# A nanobody against a VapC family toxin

The target is a VapC family toxin from Sphingomonadaceae, part of a type II toxin-antitoxin system.

Target sequence: MILVDTNVWSELARPEPAKAVLDWEAAQSPWLWLSTVVLAEWRAGAALMPQGDAREVLTRIIETVALAYQDRLLPFDEPCSRFYGLVLAEARAAGKPIQTADAMIAATARAHGMKVATRNANDFAGAGVELIDPWNP

Starting nanobody (VHH): QVQLQESGGGLVQAGGSLRLSCAASGITFSNAYLAWYRQTPGKQRERIAIIMFFGSTNYVDSVKGRFTISRDDAKNTMYLQMNSLIPEDTAVYYCNLRRNKPGERYDFWGRGTQVTVSS

A model of the two together, with the target as the first chain:
């Protein structure tokens, strides 16, 4: 089971996603999960765009994906909050700073025994999660 | 029972155009990954175009710019517009549907339609 980071969803939503990422997703699709933290980041990214066609298209894509993944949508809930503390403590002990949203995503993955798919493994360094790079699987 | 039915194949002169259709029954395209494959005798079946349920597409280099995949989920039908056809496009063309469900992978295939491009 794989929790998918925001940058992977953003690539898949491009008009022509990288072939490696699209092929990876097509192979793994039954085992992919969406985080409410990821969804929040993605929605925020769209909301911060200037008004226009690009924002409207992205918003529609995000909401289509959210509906399609409603049975595989993981909230940041009470069990996740316990792992959040562990993620921060372990990352600090390793001398590897982690952004709040990435720590919450890692905590969600750990609470459910999931891997994290991301373009940037360094964002999750020291978070105690197994990482997959869809660009180089 | 799920069925995928291709149509629109046939004989066409080089430089011509064809539009293939794939209609589904017994399943909806909702959350489905749709693709066109083709196969020539003695070769493995090749995916030439894919369309995601949210509209993103990808093509193999040999058809990029000439072929366009599209979907109409309300009609439960996928299309392949093939322009500037060349004899090397001669193949049996298959539609493919994959379901996006937790822990399940189902591939459904059409029976195929012959496309023949004459010089």
């Amino acid at each position: 089971m794989i929790l998918v980071d925001t940058n992977v969803w953003s690539e898949l939503a491009r008009p022509e996603p990288a072939k490696a990422v699209l092929d990876w997703e097509a192979a793994q699709s039954p085992w992919l999960w969406l985080s409410t933290v990821v969804l929040a980041e993605w929605r925020a990214g769209a909301a911060l765009m200037p008004q226009g066609d690009a924002r409207e298209v992205l918003t529609r894509i995000i909401e289509t994906v959210a509906l399609a993944y409603q049975d595989r949508l993981l909230p940041f809930d009470e069990p996740c909050s316990r792992f959040y503390g562990l993620v921060l403590a372990e990352a600090r002990a390793a001398g590897k700073p982690i952004q709040t949203a990435d720590a919450m995503i890692a905590a969600t993955a750990r609470a459910h025994g999931m891997k994290v798919a991301t373009r940037n493994a360094n964002d999750f360094a020291g978070a105690g999660v197994e990482l997959i790079d869809p660009w180089n699987p | 029972q799920v069925q995928l039915q291709e149509s629109g194949g046939g004989l066409v002169q080089a430089g011509g155009s064809l539009r293939l259709s794939c209609a589904a029954s017994g399943i909806t395209f909702s959350n489905a990954y749709l693709a066109w494959y083709r196969q020539t005798p003695g070769k493995q079946r090749e995916r030439i175009a894919i369309i995601m349920f949210f509209g993103s597409t990808n093509y193999v280099d040999s058809v990029k710019g000439r072929f366009t995949i599209s979907r109409d989920d309300a009609k439960n039908t996928m299309y392949l517009q093939m322009n500037s056809l060349i004899p090397e496009d001669t193949a049996v063309y298959y539609c493919n549907l994959r379901r996006n469900k937790p822990g399940e992978r189902y591939d459904f295939w059409g029976r195929g339609t012959q496309v023949t491009v004459s010089s």

The site includes helical residues between target L12 and W31 and between I61 and Y69, along with loop residues R14 to P17, D71 and R72. Numbering runs sequentially along each chain, not by an antibody scheme. All structures and outcomes here are computed predictions, untested by experiment.

Each design adds mutations to the baseline, the best nanobody so far.

## Binder positions 56 and 58 and the CDR3 loop

Problem: Say whether N58W with K101R raises predicted binding.

Solution: It doesn't; it lowers it. In the baseline, binder N58 in CDR2 hydrogen-bonds to the target's P17 backbone and rests against L22, while CDR3's K101 only grazes target P30 and R72. Tryptophan cannot copy an amide's bonding geometry, but the variant has no reliable pose, so the cause is uncertain. The baseline stays.

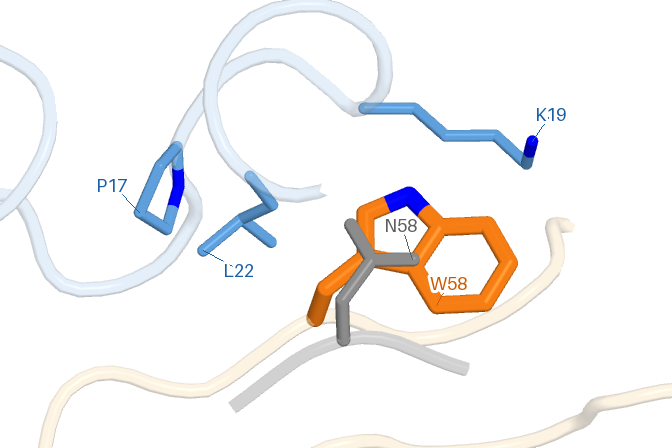
N58W beside target P17, K19 and L22, with the old side chain gray, the new one orange and target residues blue. In every panel, a dashed line is a polar contact in that particular model; the discussion ignores those that don't recur across predictions.

Problem: Might S56D with P102R make this a weaker binder?

Solution: Yes, it is predicted to be weaker, and is dropped. Binder S56 bonds to the target backbone at L12 and R14, and P102 leans on target R72. Aspartate normally cannot donate a hydrogen bond, and arginine could repel R72. Either might matter, though the variant cannot be placed with confidence.

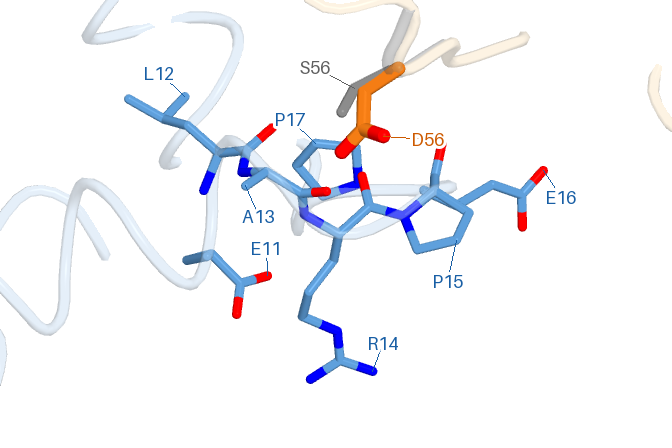
S56D, overlaid on the baseline's pose, near target E11 to P17.

Problem: Assess whether S56T with N100D is likely to gain or lose affinity.

Solution: Likely to gain affinity. Binder T56 retains a hydroxyl, the bond to target L12 and the contact with P17, but gives up the R14 bond. In CDR3, D100 trades target Y69 and R72 for a hydrogen bond to S29 and contact with P30. Binder R105 also bonds to S29, while I50, T57 and N58 lose contacts. Neither mutation can be credited alone, and both enter the baseline.

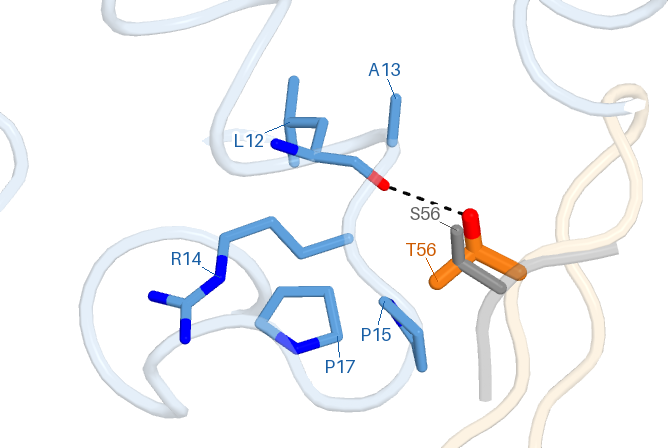
S56T beside target L12, A13, R14, P15 and P17.

Problem: Would N58W with D100S likely compromise the binder's hold?

Solution: Yes, the predicted hold is far weaker. Binder N58 touches target L22 in the baseline, and D100 engages S29 and P30. With no dependable model of the variant, we cannot tell whether added bulk or lost charge matters. Neither mutation is kept.

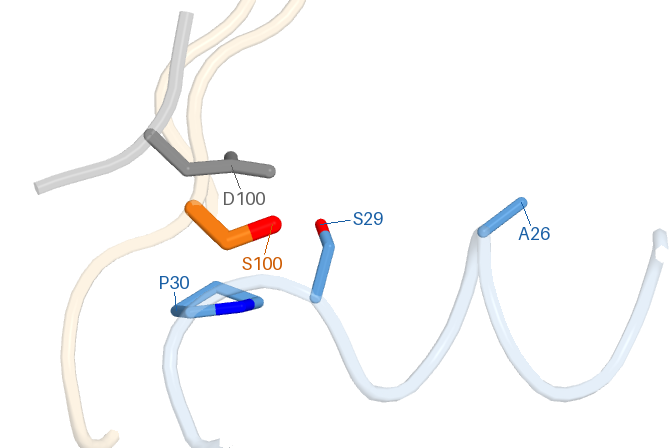
D100S, overlaid on the baseline's pose, with target A26, S29 and P30.

Problem: If we make N58W and K101R on the present baseline, do we lose affinity?

Solution: Yes, predicted affinity falls steeply, and the baseline stands. Binder N58 sits against target L22 and K101 merely brushes P30; after mutation, the pose is unresolved. Having T56 and D100 does not rescue this pair.

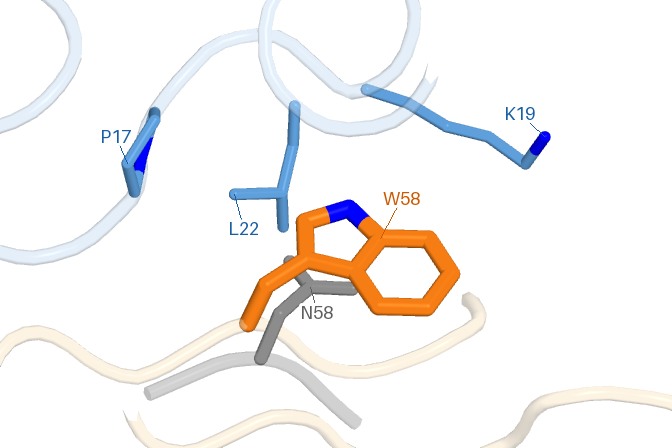
N58W with target P17, K19 and L22.

Problem: Does combining S30I, D100S and K101R disrupt association with the target?

Solution: No, predicted association is promoted, and all three carry forward. Binder S100 keeps the bond to target S29 and nestles against S29 and P30, so a small neutral donor appears sufficient. R101 still only brushes P30, and CDR1 position 30 has no stable contact before or after. Binder F53 loses target Y69, and R105 loses its S29 bond. The contacts don't explain the gain, but tolerance of S100 and R101 casts suspicion on W58 in those earlier settings.

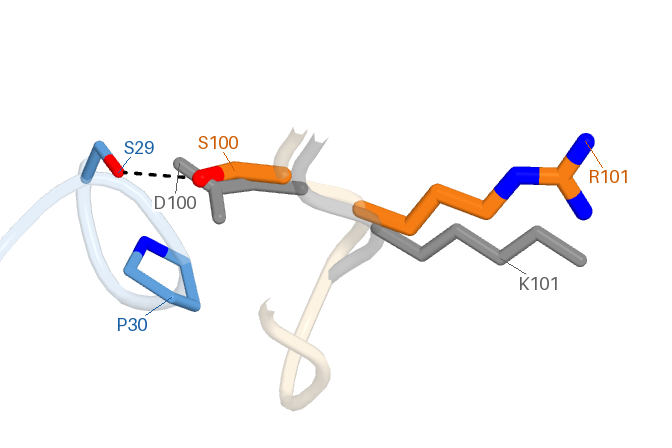
D100S and K101R near target S29 and P30.

## Binder position 33 and the CDR3 flank

Problem: Say whether Y33V with F53N raises predicted binding.

Solution: It doesn't; it lowers it greatly. Binder Y33 in CDR1 hydrogen-bonds to target E25, and F53 in CDR2 covers target T64, V65 and A68. Valine cannot make that bond, and asparagine is a poor match for the largely nonpolar patch. Either loss could explain why no convincing pose emerges. The pair is discarded.

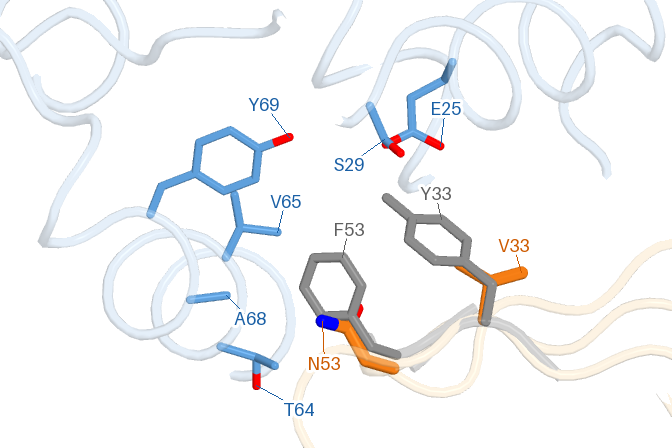
F53N and Y33V, overlaid on the baseline's pose, with target E25, S29, T64, V65, A68 and Y69.

Problem: Could you tell me whether R105A with D107E makes a weaker binder?

Solution: Not weaker; predicted to be stronger, in fact. Binder R105 bonds to the target backbone at A26 and A27 and lies against P30, which A105 only skims. Position 107 makes no lasting contact either way, and binder Y33 gains contact with target A26. The arginine's bonds seem dispensable, though the reason for the gain is unclear. Both mutations join the baseline.

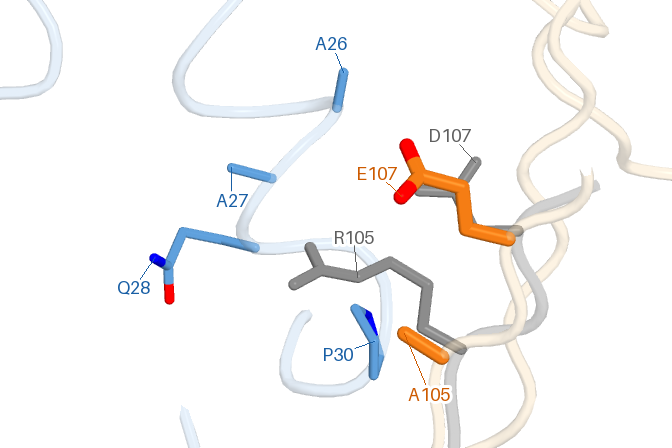
R105A and D107E with target A26, A27, Q28 and P30.

Problem: Assess whether Y33H, R98S and R101L together are likely to gain or lose affinity.

Solution: Likely to lose a great deal. Binder Y33 bonds to target E25 and touches A26 and S29, R98 bonds to the A26 backbone, and R101 grazes P30. Shorter side chains at 33 and 98 may fall short of these partners, but the pose is too uncertain to tell. The baseline is unchanged.

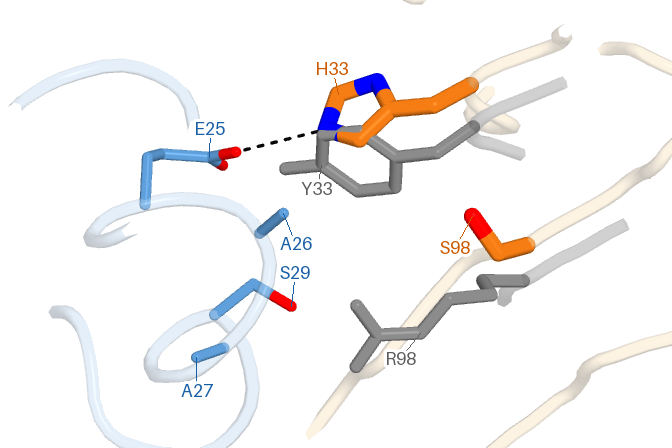
Y33H and R98S near target E25, A26, A27 and S29.

Problem: Would Y33K with S100N likely compromise the hold?

Solution: Yes, likely compromising it severely, so neither is adopted. Lysine could in principle pair with target E25, but lacks the ring that binder Y33 lays against E25, A26 and S29. Asparagine, the starting residue at 100, may now fit less well than serine beside target S29 and P30. Without a trustworthy pose, both ideas are guesses.

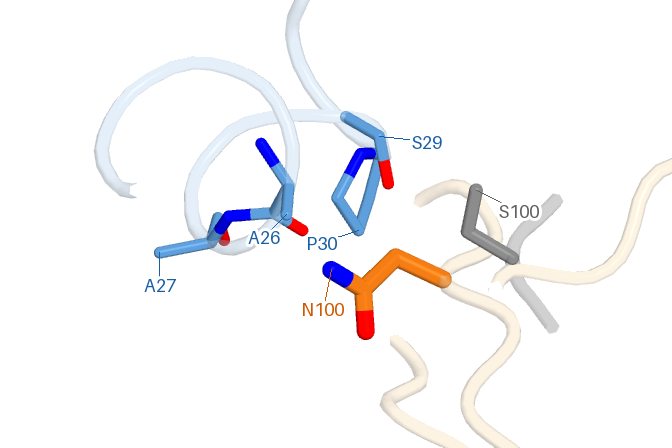
S100N, overlaid on the baseline's pose, with target A26, A27, S29 and P30.

## The CDR2 face and its neighbors

Problem: If we make F53L and F54V, do we lose affinity?

Solution: Yes, predicted affinity falls sharply, and the phenylalanines stay. Binder F53 covers target T64, V65 and A68, while F54 fits among L12, I61, T64 and V65. The replacements are hydrophobic too, yet yield no settled pose, suggesting that size or ring shape matters at one or both positions.

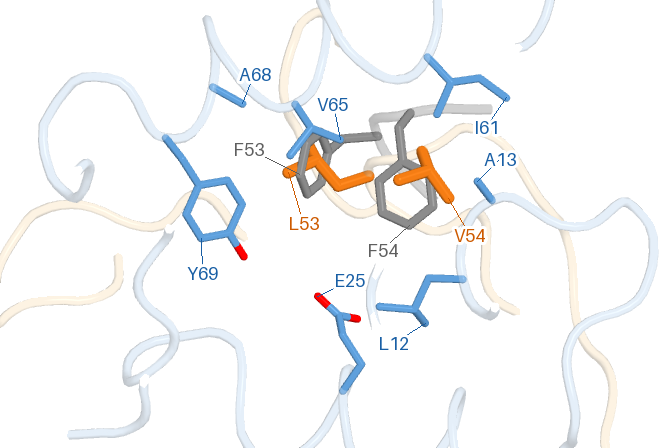
F54V and F53L with target L12, A13, E25, I61, V65, A68 and Y69.

Problem: Does F54N with G103S disrupt association?

Solution: Yes, predicted association is badly disrupted. Asparagine replaces the binder ring nestled among target L12, I61, T64 and V65 with a small polar group. Binder G103 makes a backbone hydrogen bond with target P30, and serine might hinder that loop shape. The variant has no reliable placement to separate these explanations, and is set aside.

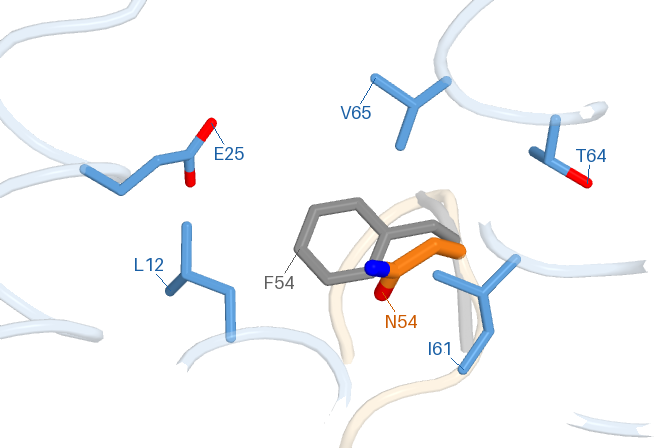
F54N, overlaid on the baseline's pose, with target L12, E25, I61, T64 and V65.

Problem: Say whether Y33N with N58W raises predicted binding.

Solution: It does, by a large margin, and both are adopted. Binder W58 reaches target K19 as well as the L22 that N58 touches; its broad ring suits leucine and the hydrocarbon stem of lysine. N33 gives up tyrosine's bond to target E25 and its contacts with A26 and S29, only grazing E25. Binder K64 gains a salt bridge to target E16, S100 bonds to R72, and P102 meets D71, while M52 leaves L22.

Every earlier W58 design retains Y33, so shrinking position 33 may allow a fit that accommodates tryptophan. That is an inference, since neither mutation is tested alone.

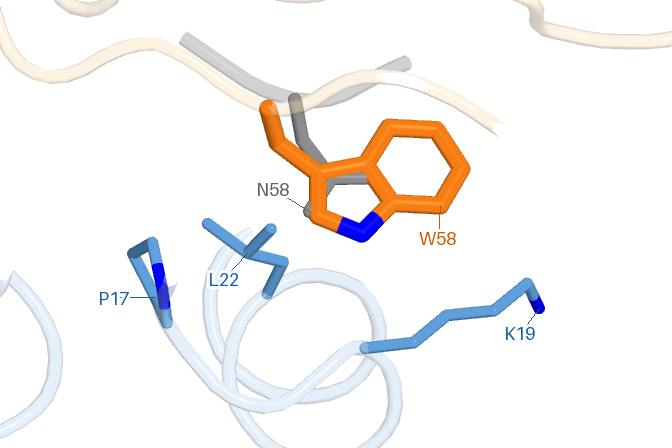
N58W against target P17, K19 and L22.

Problem: I wonder, does F53Y with R101G make a weaker binder?

Solution: Yes, a much weaker one is predicted, and the baseline stays. Binder Y53 keeps target T64 and A68 but loses V65, perhaps because its hydroxyl suits this surface poorly. G101 still skims target P30 but no longer R72, and glycine may loosen CDR3: binder S100 loses its P30 contact and R72 bond. Binder I50 also leaves target L22. Either mutation could be responsible.

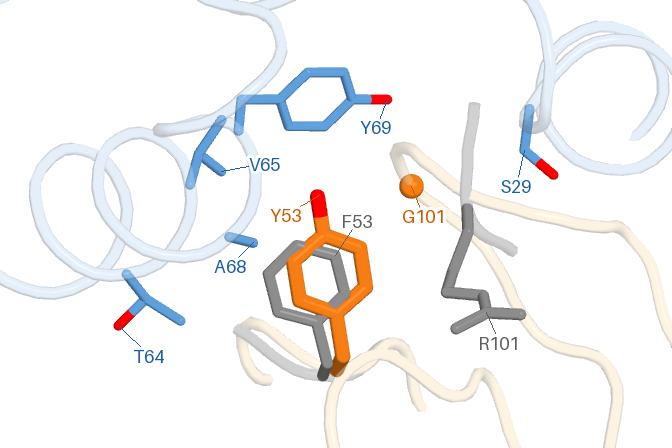
F53Y and R101G with target S29, T64, V65, A68 and Y69.

Problem: Assess whether F54D with P102R is likely to gain or lose affinity.

Solution: Likely to lose affinity heavily, so both are rejected. Aspartate would put a charge where binder F54 meets target L12, I61, T64 and V65. Arginine would replace the rigid P102 that rests on target D71 and R72. Both are plausible costs, though no credible pose is available to check them.

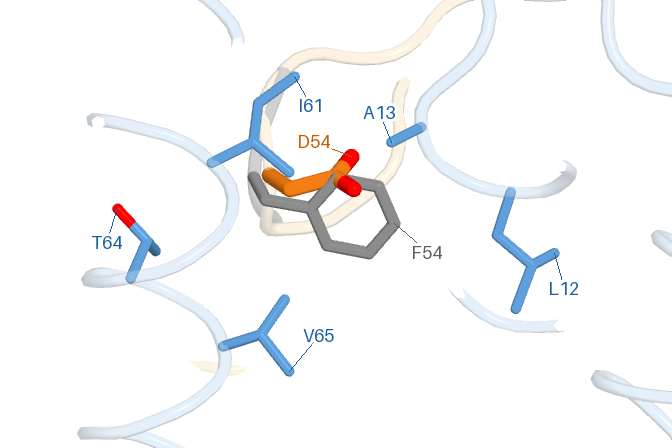
F54D, overlaid on the baseline's pose, with target L12, A13, I61, T64 and V65.

## The whole interface

The best design is the baseline established by Y33N and N58W. It carries S30I, Y33N, S56T, N58W, N100S, K101R, R105A and D107E, has a confidently modelled interface, and is predicted to bind far better than the start.

Final sequence: QVQLQESGGGLVQAGGSLRLSCAASGITFINANLAWYRQTPGKQRERIAIIMFFGTTWYVDSVKGRFTISRDDAKNTMYLQMNSLIPEDTAVYYCNLRRSRPGEAYEFWGRGTQVTVSS

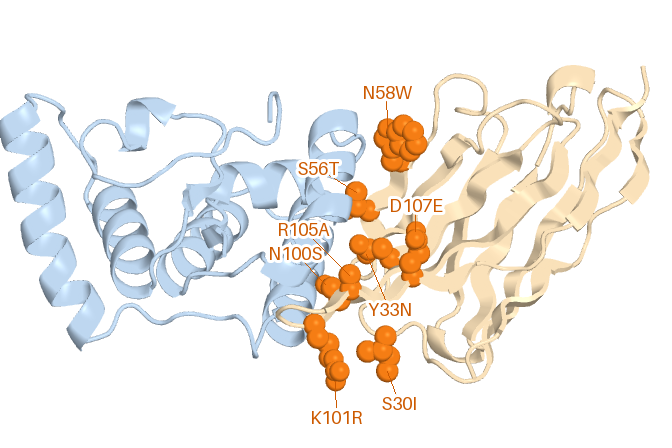
The final complex, with the target pale blue, the binder pale orange and side chains that differ from the start as orange spheres.

The predictions favor a hydrophobic CDR2 core: F53 on target T64, V65 and A68, F54 among L12, I61, T64 and V65, and I50 and W58 on L22. Tryptophan at 58 is favored only alongside N33.

Around that core, they favor small hydroxyl side chains, with T56 bonding to the target's L12 backbone and S100 to R72. Binder P102 rests on target D71 and R72, while G103 and a small A105 meet P30. Framework R47 and K64 supply positive charges for target D23 and E16.

The predictions argue against smaller or more polar residues at 53 and 54, aspartate at 56, arginine at 102, and W58 combined with Y33. Every design changes several positions, so these cautions are firmest for the combinations actually modelled.